# Designing a minibinder against a flavodoxin family protein

The target is a flavodoxin family protein from Microbacteriaceae. Its binding site spans loops, helices and strands, with nonpolar, polar and charged side chains.

Target sequence: MRTVIVYESQFGNTRQVADAIAEGARQVSEVRMVNVNDATPERLDSADLVLVGGPTHVHGMSRPETRAQAQRIADADDNLILEPQAPGTGIREWLESGPVLPALVAAFDTRADAAKWLTGSAARHIAKRLRGHGRTMVIEPGSFLAPDNDIDLSEVERARDWGARAARSAIETTGLDYARRTI

Starting binder, a helical chain of 93 residues: DEEEFQKFLDEFLRLLARVNFNFDEEQREKLKENFVDDEDFEELKRLAEDFEDDEEYNKFMDLFEKVLQKIADSEGIDSDPVFRAIFRFLNAQ

Computed backbone of the complex, before any changes:
């Protein structure tokens, strides 16, 4: 089993969630993490499962205007440091580009610690795009709370568990025997 | 209906509290009375249930700003720093 995690992160919180998901999925699969700006066909080659995730920017995936706002936020607050690849493309544009994906996928996001009707969920939109392109969702989308500075330890644990369950579900869906294939 | 509105308002005020704009009981009751039948607030509730495309996103953003402006005006607060703090909170990930 080979898992690739394609992620977008503006201030590092979504990358931390992706790291925890990867840690969980590594219990039963080989895992590579790929920033969305590096998600070329070569990087996705031979993946059995692709997990796609990004930050929630007001009811969805980031947009050019909300990424521009992230830059202005970073300029005004020395405690928020923009990720090196944040100025690039986002998950929305990457999915619109029509990437070649395996049959098995799942979606995840981060969102602010507030009511879901206020924040929305990028993972809902990612999942909708993936299903619309005929992909099989191996698990319900994951949504993880990300306050300003750091991800709470309970959310890290939830992300790790979600990653492990996603990889196990992918193995069960393909009928692969993990012990025979991933040694 | 009225119970559902109060829940919706309470969640909105909890968001404001997260960015250090706190309201005491008397202020919250005043806001409830001011907004219980407010058309913009009702439309914001409706839009929050339907999250599909760029047109809906733009409409939601415009209305969110308008509702926030009404709350700020009601409390005599400058809305600009409140708006920036909320969007920093929602989008700093």
């Amino acid at each position: 089993m080979r898992t690739v995690i394609v992620y977008e992160s503006q201030f590092g919180n979504t990358r931390q969630v992706a790291d925890a998901i990867a840690e969980g999925a590594r219990q039963v699969s080989e895992v590579r993490m790929v920033n969305v700006n590096d998600a070329t066909p070569e990087r996705l080659d031979s993946a059995d499962l692709v997990l796609v995730g990004g930050p929630t920017h007001v009811h969805g995936m980031s947009r050019p205007e909300t990424r521009a706002q992230a830059q202005r936020i970073a300029d005004a607050d020395d405690n928020l440091i923009l990720e090196p690849q944040a100025p690039g493309t986002g998950i929305r544009e990457w999915l619109e580009s029509g990437p070649v994906l395996p049959a098995l996928v799942a979606a995840f996001d981060t969102r602010a610690d507030a009511a879901k009707w206020l924040t929305g969920s990028a993972a809902r939109h990612i999942a909708k795009r993936l299903r619309g392109h005929g992909r099989t969702m191996v698990i319900e989308p994951g949504s993880f709370l990300a306050p300003d500075n750091d991800i709470d330890l309970s959310e890290v644990e939830r992300a790790r568990d979600w990653g492990a369950r996603a990889a196990r579900s992918a193995i069960e869906t393909t009928g692969l025997d993990y012990a025979r294939r991933t040694i | 209906d009225e119970e559902e509105f109060q829940k919706f308002l309470d969640e909105f005020l909890r968001l404001l509290a997260r960015v250090n704009f706190n309201f005491d009981e008397e202020q919250r009751e005043k806001l409830k009375e001011n907004f219980v039948d407010d058309e913009d607030f009702e439309e914001l509730k409706r839009l929050a249930e339907d999250f599909e495309d760029d047109e809906e996103y733009n409409k939601f953003m415009d209305l969110f700003e308008k509702v926030l402006q009404k709350i700020a005006d009601s409390e005599g607060i400058d809305s600009d720093p409140v708006f920036r703090a909320i969007f920093r909170f929602l989008n700093a990930q």

All structures and outcomes here are computed, so statements about binding describe predicted interface quality, untested by experiment. Each candidate is built from and compared with the reference, the best design so far.

## Candidate 1

Q: What do F60Y in binder helix 4 and L90Y in helix 5 do?

A: Predicted binding is reduced. Tyr60 still touches target Val58 and His59 and adds a hydrogen bond to the latter. Tyr90, replacing a loosely engaged leucine, hydrogen-bonds to the target's Leu118 backbone. Burying hydroxyls may cost more than these bonds return.

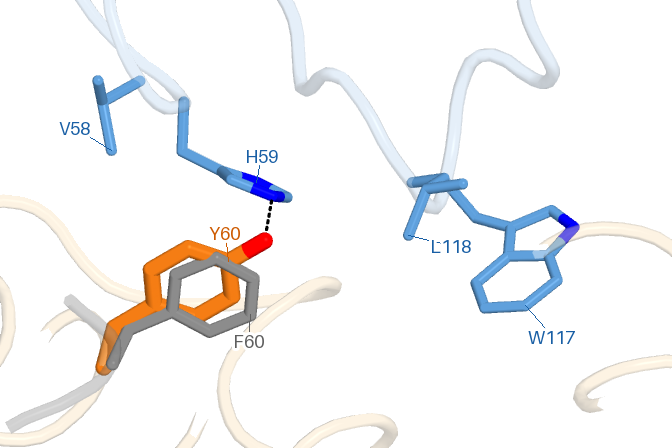
F60Y, with the old side chain gray, the new one orange, and target Val58, His59, Trp117 and Leu118 blue. In every panel, a dashed line is a polar contact in that particular model; only those that persist from model to model count as bonds in the text.

## Candidate 2

Q: How do Y57E in helix 4 and N91Y in helix 5 fare?

A: They are level by the score, so the reference stays. Glu57 trades packing against target Val58 and Arg63 for salt bridges to Arg63 and Arg92. Binder Tyr91 covers more surface, reaching target Thr66, Gln69 and Ile73, but loses a backbone hydrogen bond to His57. These exchanges may cancel.

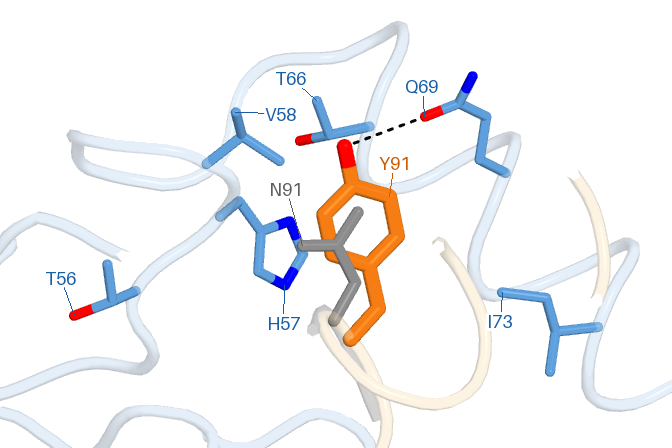
N91Y with target His57, Val58, Thr66, Gln69 and Ile73.

## Candidate 3

Q: What follows from D54E in helix 4 and Q93R at the binder's C-terminus?

A: The calculation disfavors them. Glu54 preserves the salt bridge to target Arg63. The terminal glutamine nestles against target Pro55, Thr110 and Arg111 amid hydrogen bonds, whereas arginine contacts only target Phe11. That retreat is the likelier cause.

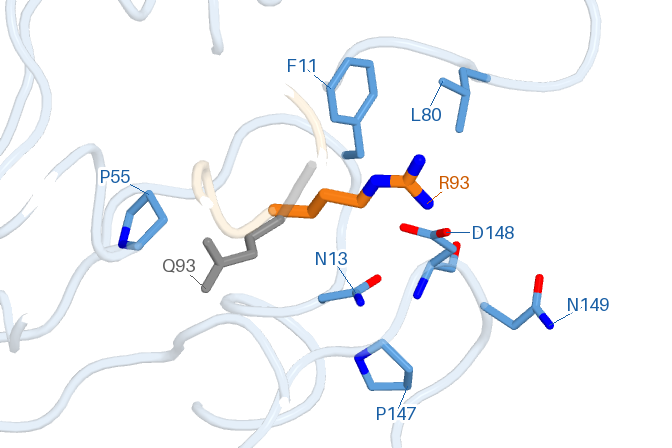
Q93R with target Phe11, Asn13, Pro55 and Asp148.

## Candidate 4

Q: What about E11W in helix 1 with L90R in helix 5?

A: This candidate is far inferior by the score. No reliable bound arrangement emerges, so its contacts are unknown. Tryptophan removes the carboxylate that hydrogen-bonds to target Trp117, and arginine would bring charge near nonpolar target Val58 and Ala112. Either could be responsible.

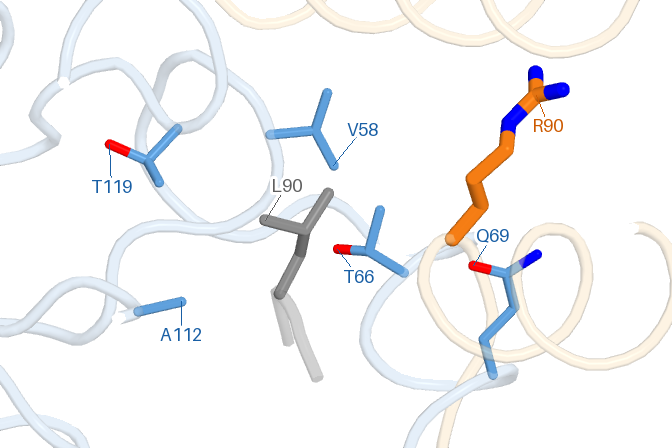
L90R overlaid on the reference pose, with target Val58, Ala112 and Thr119.

## Candidate 5

Q: What does E11I do alone in helix 1?

A: It is predicted to be harmful. Isoleucine rests against target Ala115 and Trp117 as glutamate does, but its side chain cannot hydrogen-bond to the tryptophan. This suggests that packing alone is insufficient here.

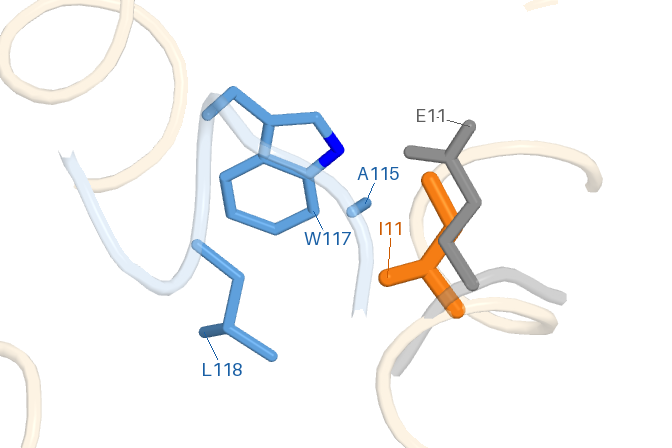
E11I with target Ala115, Trp117 and Leu118.

## Candidate 6

Q: How do F12Y in helix 1 and terminal Q93W compare with the reference?

A: They are inferior by the score. Tyr12 loses phenylalanine's nonpolar contact with target Leu118. Binder Trp93 leaves target Pro55, Thr110 and Arg111 for a surface including His57, Thr66 and Ile73, perhaps because of its bulk. Binder Arg18 also loses its salt bridge to target Asp113.

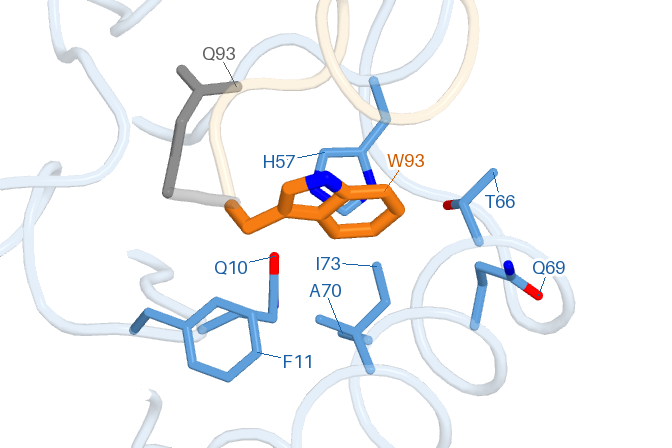
Q93W with target Phe11, His57, Thr66 and Ile73.

## Candidate 7

Q: What happens with A48T in helix 3 and F51Y in the following loop?

A: Predicted binding is essentially unchanged, and neither replacement is kept. Thr48 retains target Trp117 and reaches His59, while binder Tyr51 hydrogen-bonds to the target backbone at Val58 and His59. Binder Tyr57 slips off target Val58, possibly offsetting these gains.

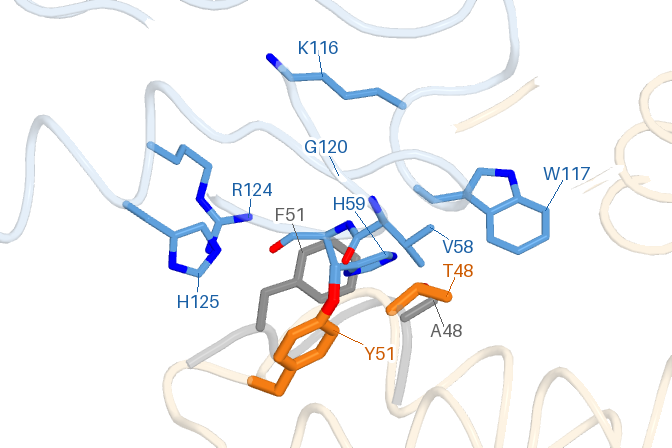
F51Y and A48T with target Val58, His59 and Trp117.

## Candidate 8

Q: What comes of reversing a charge in helix 5 with R88D?

A: Predicted binding is greatly improved, and this becomes the reference. Asp88 still touches target Ile73 but gives up arginine's contact with Leu80 and salt bridge to Asp77. Elsewhere, binder Leu44 and Lys45 settle against target Trp117. The local losses do not explain the gain; the binder may sit better overall, or an acid may suit nearby target Arg72.

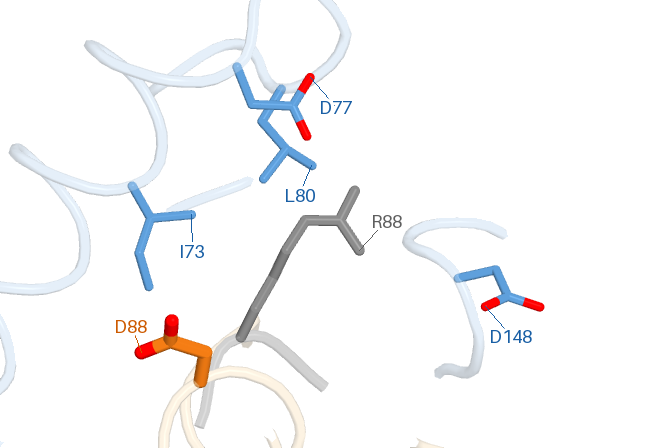
R88D with target Ile73, Asp77, Leu80 and Asp148.

## Candidate 9

Q: How does E11M in helix 1 fare?

A: It is strongly disfavored by the calculation. Methionine touches target Trp117 but loses glutamate's hydrogen bond to it and the contact with Ala115. Binder Phe12, Leu44 and Lys45 also lose packing, suggesting that glutamate helps position this region.

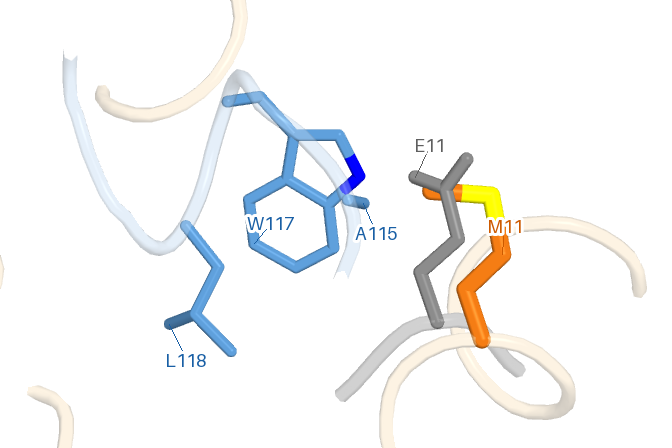
E11M with target Ala115, Trp117 and Leu118.

## Candidate 10

Q: What do the adjacent helix 5 replacements F89I and L90D do?

A: They are predicted to be very harmful. The binder cannot be placed with confidence. In the reference, Phe89 lies against target Ala112, and binder Leu90 against target Val58 and Thr119. Burying an acid there is plausibly costly, although losing the aromatic ring may also matter.

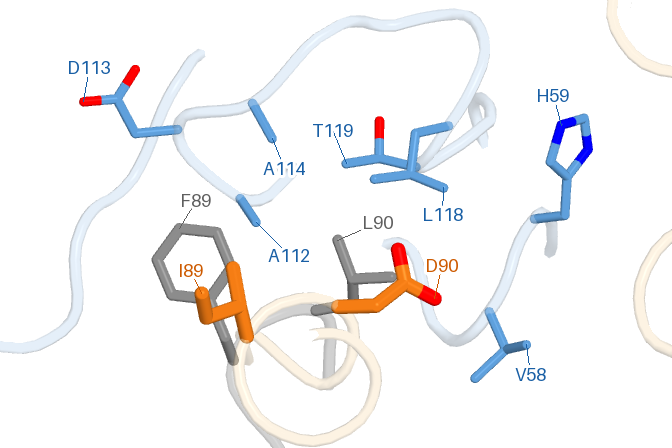
L90D and F89I with target Val58, Ala112 and Thr119.

## Candidate 11

Q: What results from F89Y in helix 5 with terminal Q93E?

A: Predicted binding is reduced. Tyr89 stays on target Ala112 and hydrogen-bonds to the Asp113 backbone. Binder Glu93 abandons target Thr110 and Arg111 for extensive hydrogen bonding along Ser9 through Thr14. That network may not repay the lost contacts and the cost of stripping water from a charge.

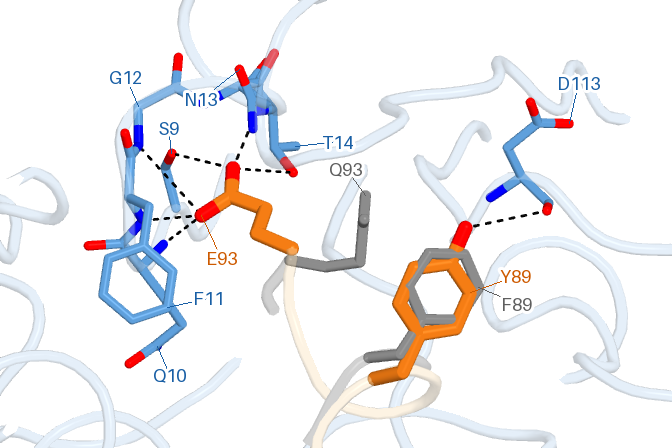
Q93E and F89Y with target Ser9 through Thr14 and Asp113.

## Candidate 12

Q: What about D50E, in the loop after helix 3, with F64I in helix 4?

A: The pair is predicted to be harmless, but offers no gain and is not kept. Glu50 loses aspartate's salt bridge to target Arg124, and binder Ile64 loses a glancing contact with target Leu118. New contacts from binder Phe51 to target Arg124 and His125 may compensate.

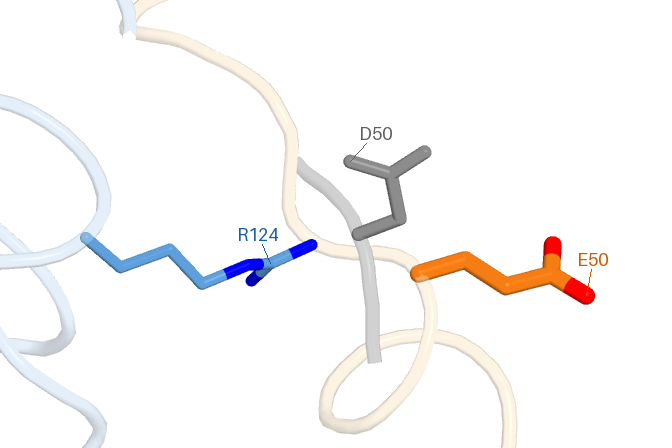
D50E with target Arg124.

## Candidate 13

Q: How do F8A in helix 1 and L90F in helix 5 perform?

A: The candidate is superior by the score and becomes the reference. Ala8, though small, still touches target Trp117. Binder Phe90 keeps target Thr119 and shifts from Val58 to Leu118, while binder Gln93 gains backbone hydrogen bonds to target Gln10 and Phe11. The new ring may fill this largely nonpolar space better, but neither replacement is tested alone.

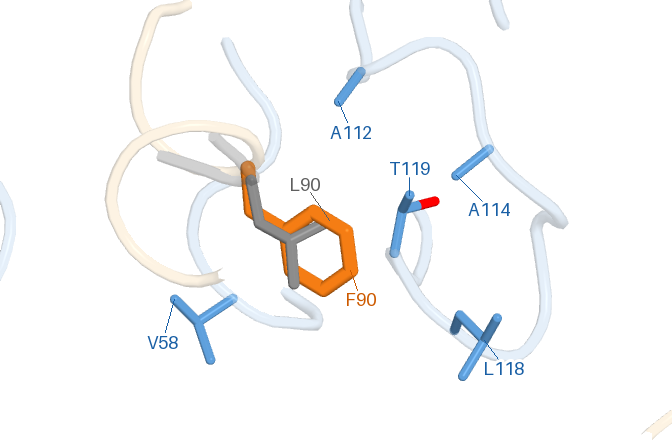
L90F with target Val58, Ala112, Leu118 and Thr119.

## Candidate 14

Q: What follows from A48L and E49D, both in helix 3?

A: They are disfavored by the calculation. Leu48 touches target Trp117 as alanine does. Binder Asp49 keeps a backbone hydrogen bond to target Arg124 and adds packing and a salt bridge there. These apparent gains leave the outcome unexplained.

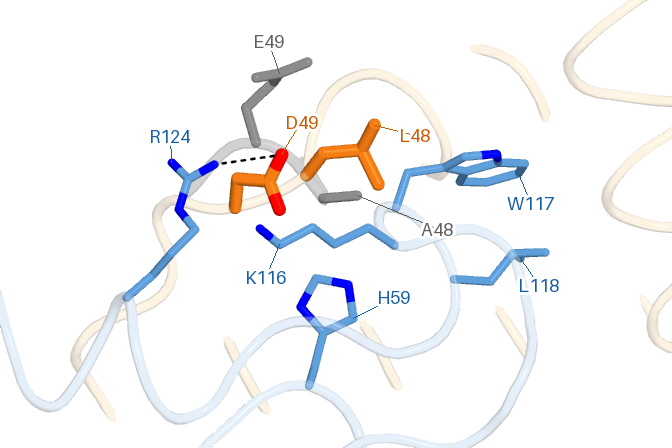
E49D and A48L with target Trp117 and Arg124.

## Candidate 15

Q: What happens with the loop replacement F51V and A72L in helix 4?

A: They are predicted to be helpful, and both enter the reference. Val51 preserves phenylalanine's packing against target His59 and backbone hydrogen bond to His125. Binder position 72 has no lasting target contact before or after. With only losses elsewhere, the contacts do not account for the improvement.

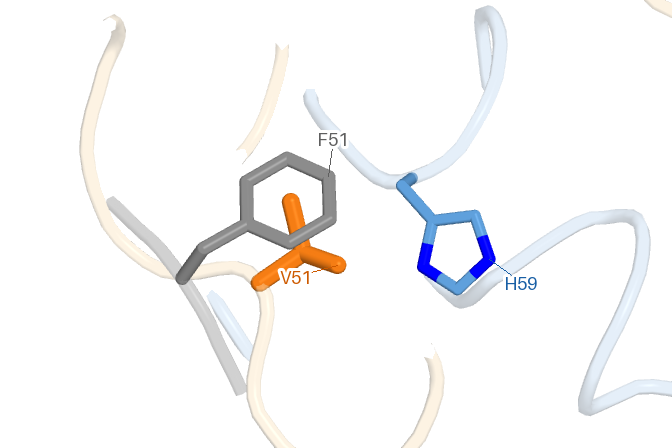
F51V with target His59.

## Candidate 16

Q: What does E11T in helix 1 do?

A: Predicted binding is sharply reduced. Threonine lies against target Trp117 and Leu118 but loses the Ala115 contact and the hydrogen bond to Trp117. Although polar, it is probably too short to reproduce glutamate's bond.

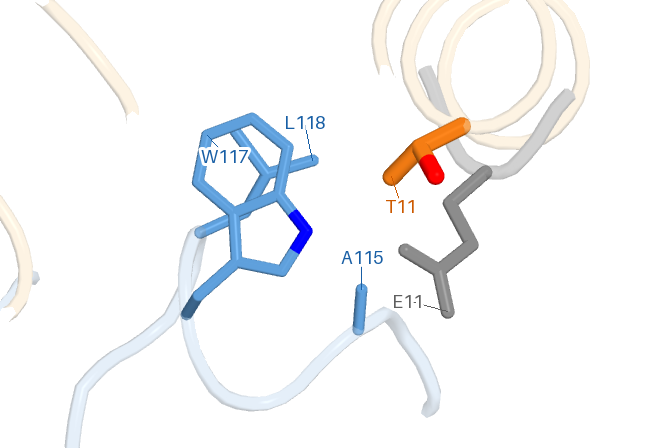
E11T with target Ala115, Trp117 and Leu118.

## Candidate 17

Q: How do D80E in helix 5 and A92K in the binder's tail fare?

A: The calculation shows no clear preference, so the reference stands. Neither acid at binder position 80 engages the target steadily. Lys92 exchanges alanine's contact with target Phe11 for packing against Leu80 and a salt bridge to Asp77. Binder Gln93 loses its backbone bonds to target Gln10 and Phe11, perhaps cancelling the gain.

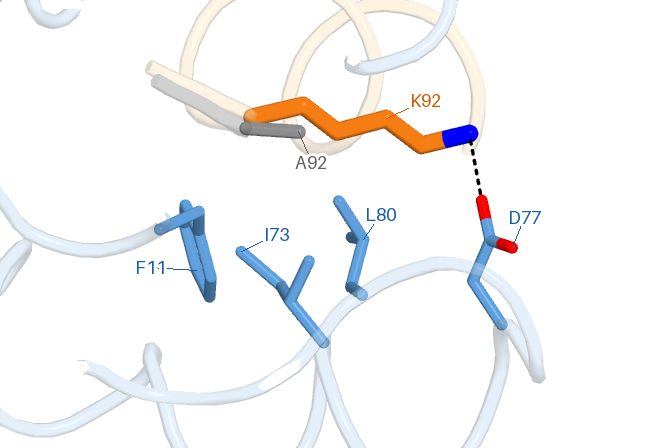
A92K with target Phe11, Ile73, Asp77 and Leu80.

## What this target wants from a binder

The best design carries F8A, F51V, A72L, R88D and L90F. It is far superior to the start by the score, with a confidently predicted interface.

Final sequence: DEEEFQKALDEFLRLLARVNFNFDEEQREKLKENFVDDEDFEELKRLAEDVEDDEEYNKFMDLFEKVLQKILDSEGIDSDPVFRAIFDFFNAQ

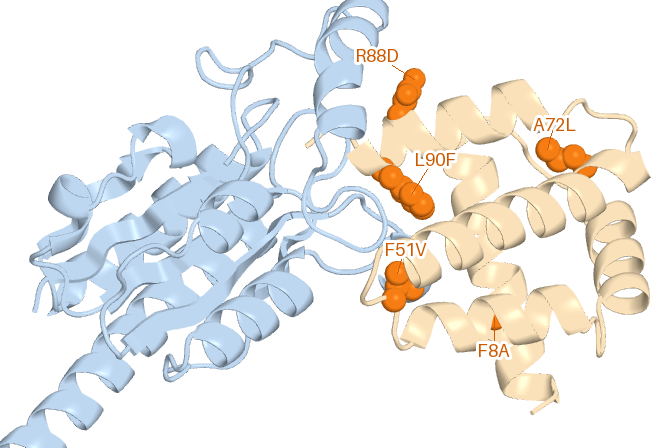
The final complex, with the target pale blue, the binder pale orange and side chains differing from the start as orange spheres.

The predictions favor surrounding target Trp117 and Leu118 with nonpolar binder residues, including Phe12, Leu15, Leu44 and Ala48, while binder Glu11 hydrogen-bonds to the tryptophan. Isoleucine, methionine and threonine are each disfavored in that glutamate's place. Binder Val51, Tyr57, Phe60 and Met61 cover target Val58 and His59, and binder Arg18, Glu52 and Asp54 supply salt bridges.

In helix 5, the clearest preference is aspartate over arginine at position 88, which pairs with target Arg72 in the final model. The calculation also favors phenylalanines at binder positions 89 and 90, and a terminal Gln93 against target Pro55, Thr110 and Arg111. It argues against charged or hydroxyl-bearing side chains at 90 and against bulky or charged ones at 93, although those lessons come from paired replacements. Extra hydrogen bonds or salt bridges do not reliably improve predicted binding.